The target is hemolysin-coregulated protein from Gammaproteobacteria.

Target sequence: MAIYLDFEGIKGNVTAEGFEQCVEISAVEFGVKRPITMETGKMANREVGKPTLSTVTLTKTADNSVAALFKEAVSGSSGKKATLNFVRTGSDKVETFMEYALYDCLINHYRIVAVGDEEPQENISLSFSRCEITYKDHDATNKTGSPQRAGYDLAKATPL

Starting minibinder sequence: GLSFEELIEGMKEHLQAQAREEFPPEFNAYIDELMEELEADIRRKYEEGLDGALDEDEAFGRAYARASAELFRRLHAREEAAQ

Here is the predicted structure of the unmutated complex.
Amino acid sequence: MAIYLDFEGIKGNVTAEGFEQCVEISAVEFGVKRPITMETGKMANREVGKPTLSTVTLTKTADNSVAALFKEAVSGSSGKKATLNFVRTGSDKVETFMEYALYDCLINHYRIVAVGDEEPQENISLSFSRCEITYKDHDATNKTGSPQRAGYDLAKATPL
Amino acid sequence: GLSFEELIEGMKEHLQAQAREEFPPEFNAYIDELMEELEADIRRKYEEGLDGALDEDEAFGRAYARASAELFRRLHAREEAAQ
């Protein structure tokens, strides 16, 4: 499995067909929590609160995108689309099985750490106003099913 | 739909909840302080977006994302300073 970031206006070193010049990502963290409360002693009552989505945190090894990412972190102001592509890599071709699309994306935190003779590592945190998640079955891309899609608008606190 | 004031209040609640999940509880008072400061920025940027011919949803979405970015920039900076 590999993770390829397509950040509008930023080029990386990925050469896989269909993902040329994407940025390779080592790790992604993203989550949602929703409070679910029950009054003590009442068996059937559950209250479900509004969801809280996290920012998206990325870890990557430094590559040719370092200067562009740093520039975006210090001076980016207009928000850009960022798409994380989760791909299978165990065959002759690279196939996307999941996508996270982030809208009006701004870098809110950028770190780079280099220790000894290890490759430098970048840690990047992303703010956004809306997200969409698409999951694709392998057989669905070959005619046997439909992609599953869901999204959330953080600004309006509504599902998509 | 929701009024502009309802959208602003919902957005503040959402950002506060998001920040409280990602930072320790001793940051809660600072998060609340920042949100009051950032509300004025959000209103100003939303109006600037409308004047720039963005539709209402685009203007609000961009204002939200900017407020989120500034909130988390300040929280990260404070967290690093406390080390």

All structures here are generated by models, and the effects on binding are predicted by scoring those interfaces rather than measured.

The first variant changes E to S at position 13, in helix 1 of the binder, and is inferior to the starting design by the score. E13 only grazes the target's K50, and the shorter serine makes no consistent contact with the target. Elsewhere, the binder's D57 gains packing against target K156, while the binder's R73 loses its packing against target N108. Even a glutamate at the margin may help by placing negative charge near a lysine, and serine is also less suited to a helix, though either explanation is an inference. The starting design remains the incumbent.

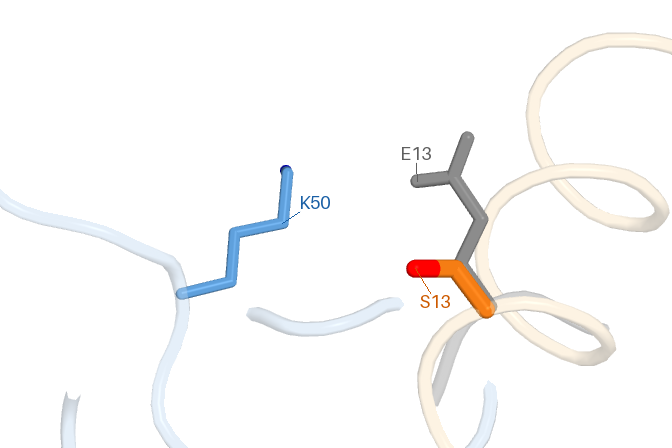
E to S at binder position 13 near target K50, with the old side chain in gray, the new one in orange and target residues in blue. Here and below, any dashes link polar atoms that lie close in one sampled model; only those that persist from model to model count as bonds in the text.

Mutating E to Y at position 22, also in helix 1, is predicted to destabilize the complex greatly. In the incumbent, E22 lies against the target's S54 and T55 and hydrogen bonds to both the backbone and the side chain of T55. Tyrosine still finds hydrogen bonds, to target T55 and T57, but loses the packing and the backbone bond. The binder's Q18 also stops packing against target L53, while its D57 gains packing against target K156. A carboxylate can accept hydrogen bonds on both of its oxygens, and a hydroxyl at the end of a bulky ring seems a poor substitute here.

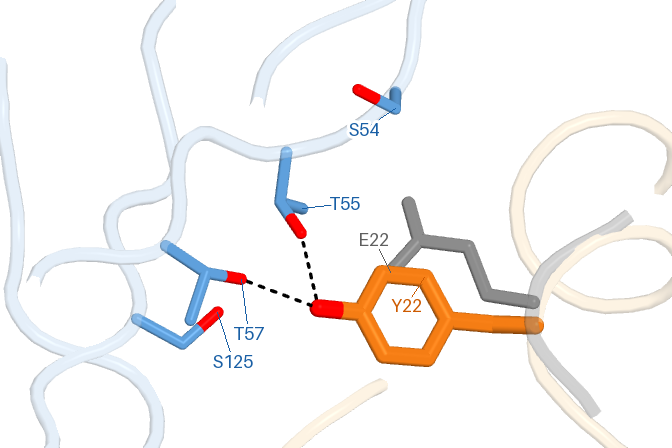
E to Y at binder position 22, shown with target S54, T55, T57 and S125.

With E to K at position 22, the variant is strongly disfavored by the calculation. The model can no longer place the binder on the target reliably, so there are no new contacts to interpret. Lysine is long and flexible like glutamate, but its charged tip can only donate hydrogen bonds, and cannot take over an acceptor's role at the target's T55. Together with the tyrosine result, this suggests that the site depends on the particular shape and accepting ability of the carboxylate. E22 stays.

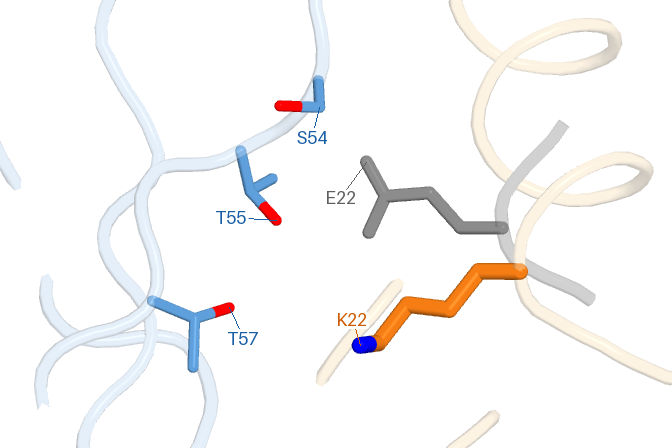
E to K at binder position 22, shown with target S54, T55 and T57.

In helix 3, the mutation of A to F at position 65 proves far inferior by the score. A65 rests its methyl group against the target's D104 and F128, whereas the phenylalanine variant has no dependable bound arrangement. A nearby aromatic residue on the target does not mean that there is space for another ring. The likely reading is that the helix lies close to the target here, and a large side chain would push the surfaces apart.

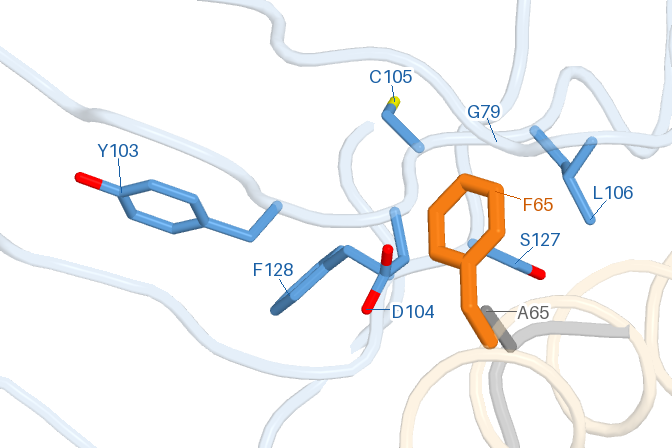
A to F at binder position 65, with the variant laid onto the earlier design's pose beside target residues including D104, L106 and F128.

Back in helix 1, H to F at position 14 is predicted to destabilize the complex severely. The incumbent's H14 packs against target L154, and with phenylalanine the binder's placement becomes uncertain. Phenylalanine keeps a flat ring and would normally suit a leucine neighbor, but it is somewhat larger and lacks histidine's ring nitrogens. The position may therefore need more than a nonpolar surface, although the packing contact alone does not explain so large a penalty.

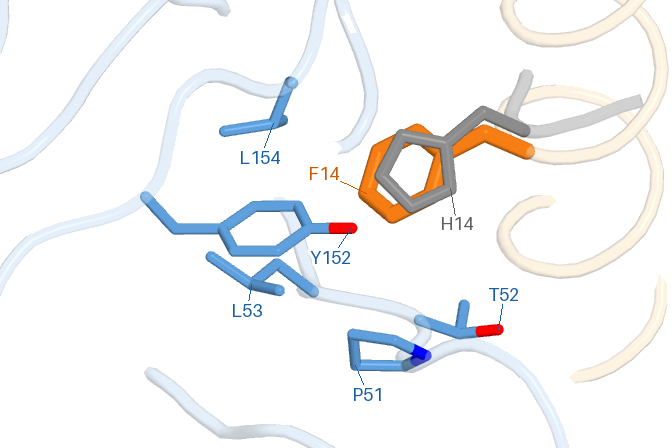
H to F at binder position 14, with the variant laid onto the earlier design's pose beside target P51, T52, L53, Y152 and L154.

The calculation also heavily disfavors H to V at position 14. The packing of H14 against target L154 gives way to a complex that cannot be modelled with confidence. Valine is nonpolar and short, and its branching next to the backbone makes it a modest helix former. Since a smaller hydrophobic residue fares badly too, excess bulk is unlikely to be the whole problem at this position.

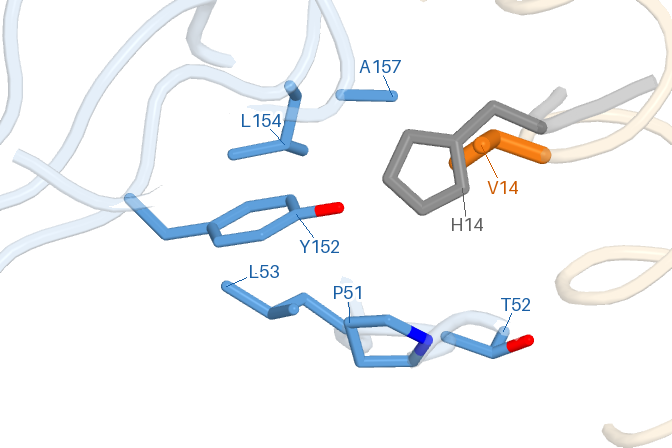
H to V at binder position 14, with the variant laid onto the earlier design's pose beside target residues including L53, L154 and A157.

Changing F to Y at position 60, in helix 3, gives a variant that is much inferior by the score. F60 makes only glancing contact with the target's A155, yet adding a hydroxyl to its ring leaves the binding mode unresolved. That light contact does not account for the size of the effect. The hydroxyl might lack room or a hydrogen-bonding partner, either at the interface or within the binder itself. The incumbent keeps its phenylalanine.

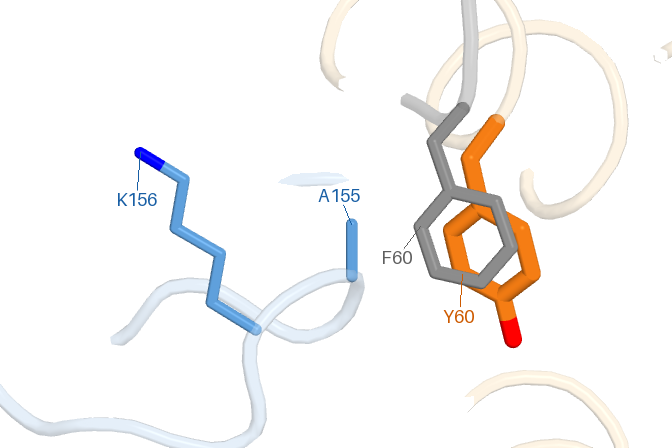
F to Y at binder position 60, shown with target A155 and K156.

The mutation of H to E at position 14 is predicted to destabilize the complex substantially. Where histidine rests on target L154, the glutamate variant yields no trustworthy placement. Glutamate is polar and sits well in helices, but it replaces a ring with a flexible, negatively charged chain. Bringing that charge against a leucine would probably cost hydration with little in return, so polarity alone does not appear to reproduce what histidine provides.

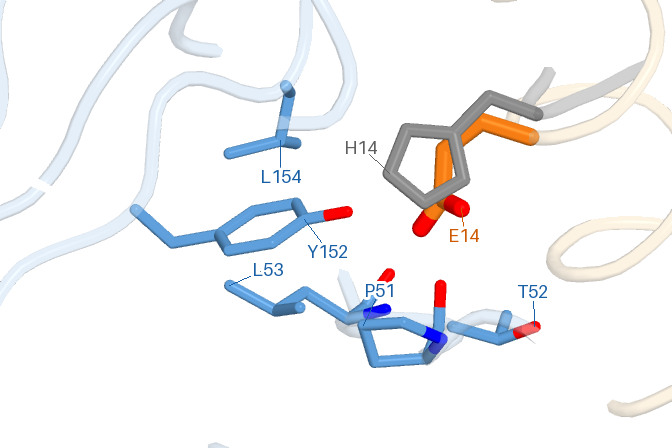
H to E at binder position 14, with the variant laid onto the earlier design's pose beside target P51, T52, L53, Y152 and L154.

A variant with S to D at position 68, in helix 3, is sharply disfavored by the calculation. The binder's S68 hydrogen bonds to S127 on a target strand, and with aspartate the model settles on no reliable complex. Serine is small and neutral, and can either donate or accept a hydrogen bond. Aspartate is larger and normally only accepts, and its charge is plausibly hard to accommodate where the helix meets the strand.

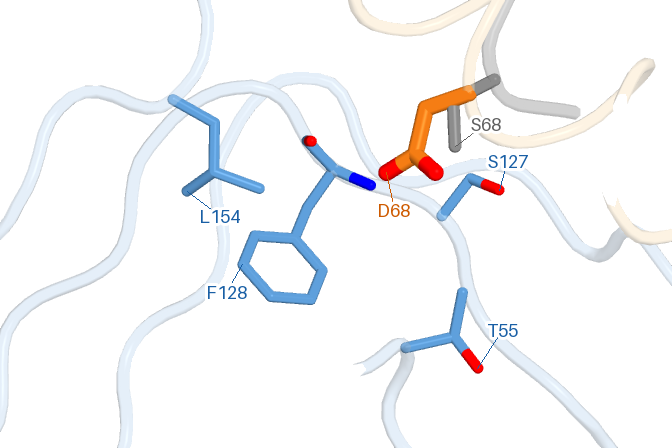
S to D at binder position 68, with the variant laid onto the earlier design's pose beside target T55, S127, F128 and L154.

With H to W at position 14, the design is again far inferior by the score. No credible bound structure emerges to compare with the packing of H14 on target L154. Tryptophan retains a ring and an NH donor, but the ring system is much larger and holds that donor in a different place. The aromatic, small nonpolar and acidic replacements all fare poorly, which suggests that histidine's combination of size, shape and polarity is what fits.

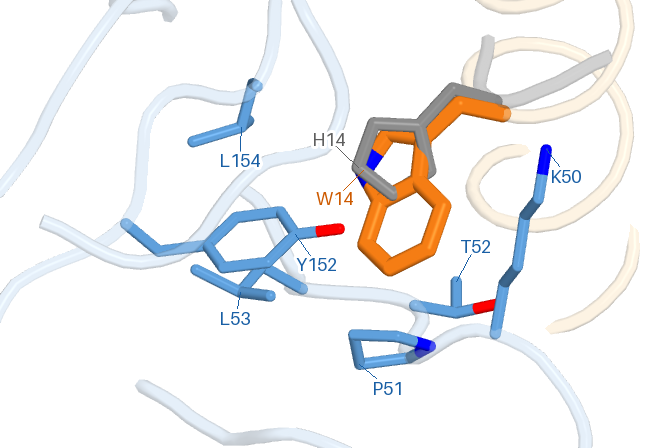
H to W at binder position 14, with the variant laid onto the earlier design's pose beside target residues including K50, Y152 and L154.

Near the end of helix 3, E to H at position 80 is predicted to destabilize the complex by a wide margin. E80 hydrogen bonds to the target's H109, while the histidine variant leaves the binder's position in doubt. Histidine can form hydrogen bonds too, but it has a different reach and no negative charge. A carboxylate seems the more suitable partner for H109, even this close to the end of the binder.

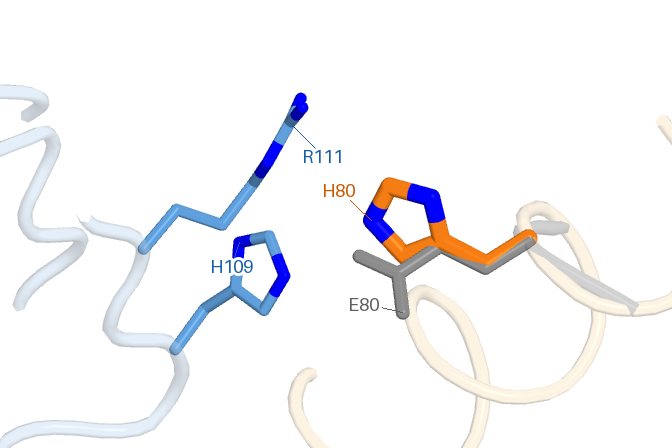
E to H at binder position 80, with the variant laid onto the earlier design's pose beside target H109 and R111.

The mutation of D to P at position 55, in the binder's loop before helix 3, is favored by the calculation. Neither the aspartate nor the proline makes lasting contact with the target. Nearby, the binder's D57 gains packing against target K156, and its Q18 loses packing against target L53. Those same shifts accompany tyrosine at position 22, so they do not explain the gain by themselves. Proline restricts backbone motion and may hold the loop in a shape that presents helix 3 well. This variant becomes the incumbent, and P55 is carried forward.

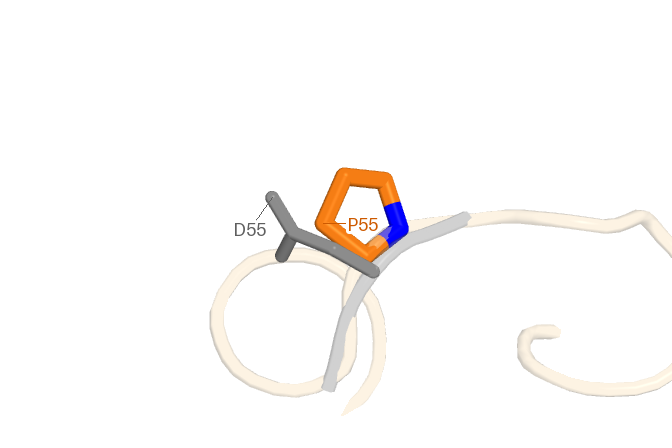
D to P at binder position 55, with no target residue close enough to be drawn.

On that background, E to A at position 21, in helix 1, is predicted to stabilize the complex. E21 forms a salt bridge with target K33, whereas alanine only brushes target K33 and T52. Meanwhile the binder's H14 gains hydrogen bonds to the backbone of target L154 and A155, along with packing against K156, and the binder's D57 gives up its own packing on K156. An exposed salt bridge often contributes little because water competes for both charges. The small, helix-favoring alanine may let helix 1 settle so that H14 engages the target loop more fully. The variant with P55 and A21 is the new incumbent.

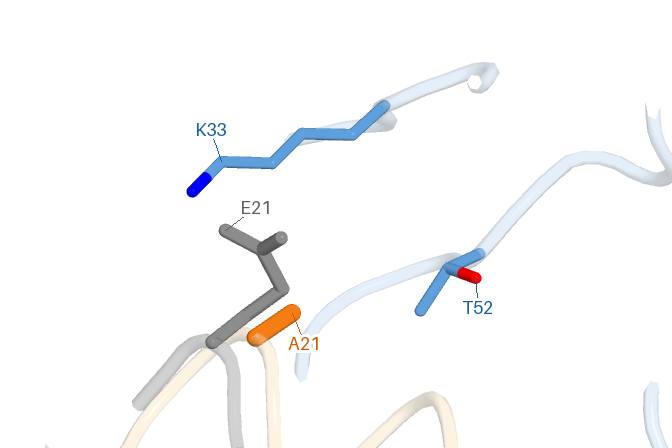
E to A at binder position 21, shown with target K33 and T52.

Changing A to E at position 69, in helix 3, makes the design far inferior to this incumbent by the score. A69 packs against target L106, and its backbone hydrogen bonds to target S127. With glutamate, the model finds no convincing way to seat the binder. A backbone contact requires the helix to approach closely, so a longer, charged side chain probably meets both crowding and an unsuitable nonpolar neighbor.

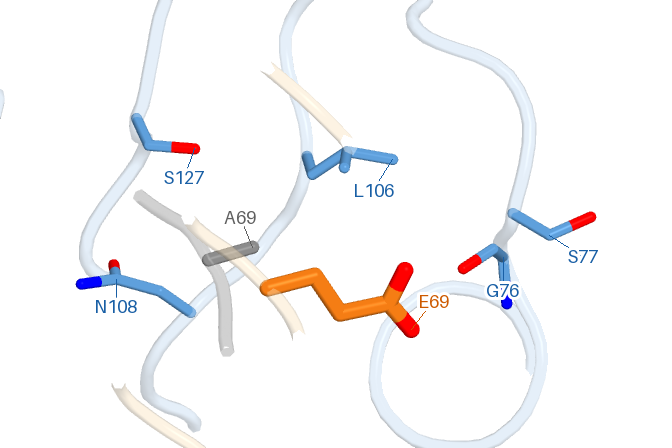
A to E at binder position 69, shown with target G76, S77, L106, N108 and S127.

The mutation of H to F at position 14, now made alongside P55 and A21, is disfavored by the calculation, though less heavily than on the starting design. In the incumbent, H14 hydrogen bonds to the backbone of target L154 and A155 and packs against K156 and A157. Phenylalanine instead packs against target L53, Y152 and L154, and cannot make those hydrogen bonds. The nonpolar contacts apparently do not repay the loss, which fits the idea that this site suits a compact, polar ring. H14 is retained.

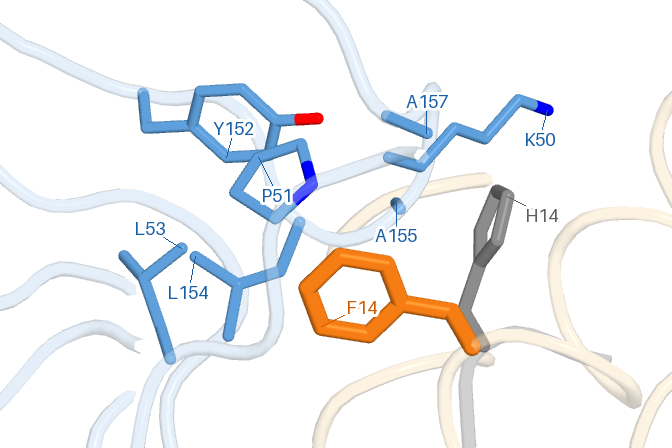
H to F at binder position 14, shown with target residues including L53, Y152, L154, A155 and A157.

The best design overall carries D to P at position 55 and E to A at position 21. It is far superior to the starting design by the score, and its interface is predicted with confidence.

Final sequence: GLSFEELIEGMKEHLQAQARAEFPPEFNAYIDELMEELEADIRRKYEEGLDGALPEDEAFGRAYARASAELFRRLHAREEAAQ

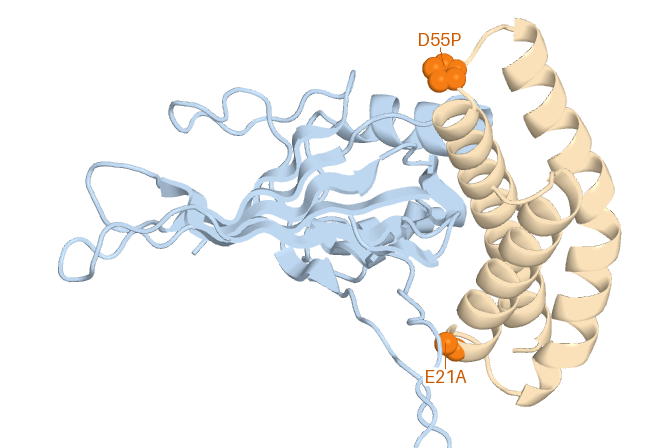
The whole final complex, with the target in pale blue, the binder in pale orange and the side chains that differ from the start as orange spheres.

Against this target, the predictions favor a binder whose helix 1 offers well-placed polar groups to exposed backbone. They favor histidine at position 14 for the target's L154 to A157 segment, and glutamate at position 22 for target S54 and T55. Between them, the binder's Q18 hydrogen bonds to the backbone of target L53. Glutamate is preferred to serine at position 13, while alanine is preferred to glutamate at position 21, despite the lost salt bridge.

Along helix 3, the predictions favor small residues where the surfaces meet closely: alanine at 65 against target D104 and F128, serine at 68 for target S127, and alanine at 69 against target L106. They also favor phenylalanine over tyrosine at 60, which finally packs on target A155 and K156, glutamate at 80 for target H109, and proline in the preceding loop at 55. The binder's D57, Y64, R66, F72, R73 and H76 supply further modelled contacts, but their preferences are untested. The changes the predictions argue against are added bulk or charge at the small helix 3 positions, a hydroxyl on the ring at 60, and replacements that disturb the hydrogen bonding of H14, E22 or E80.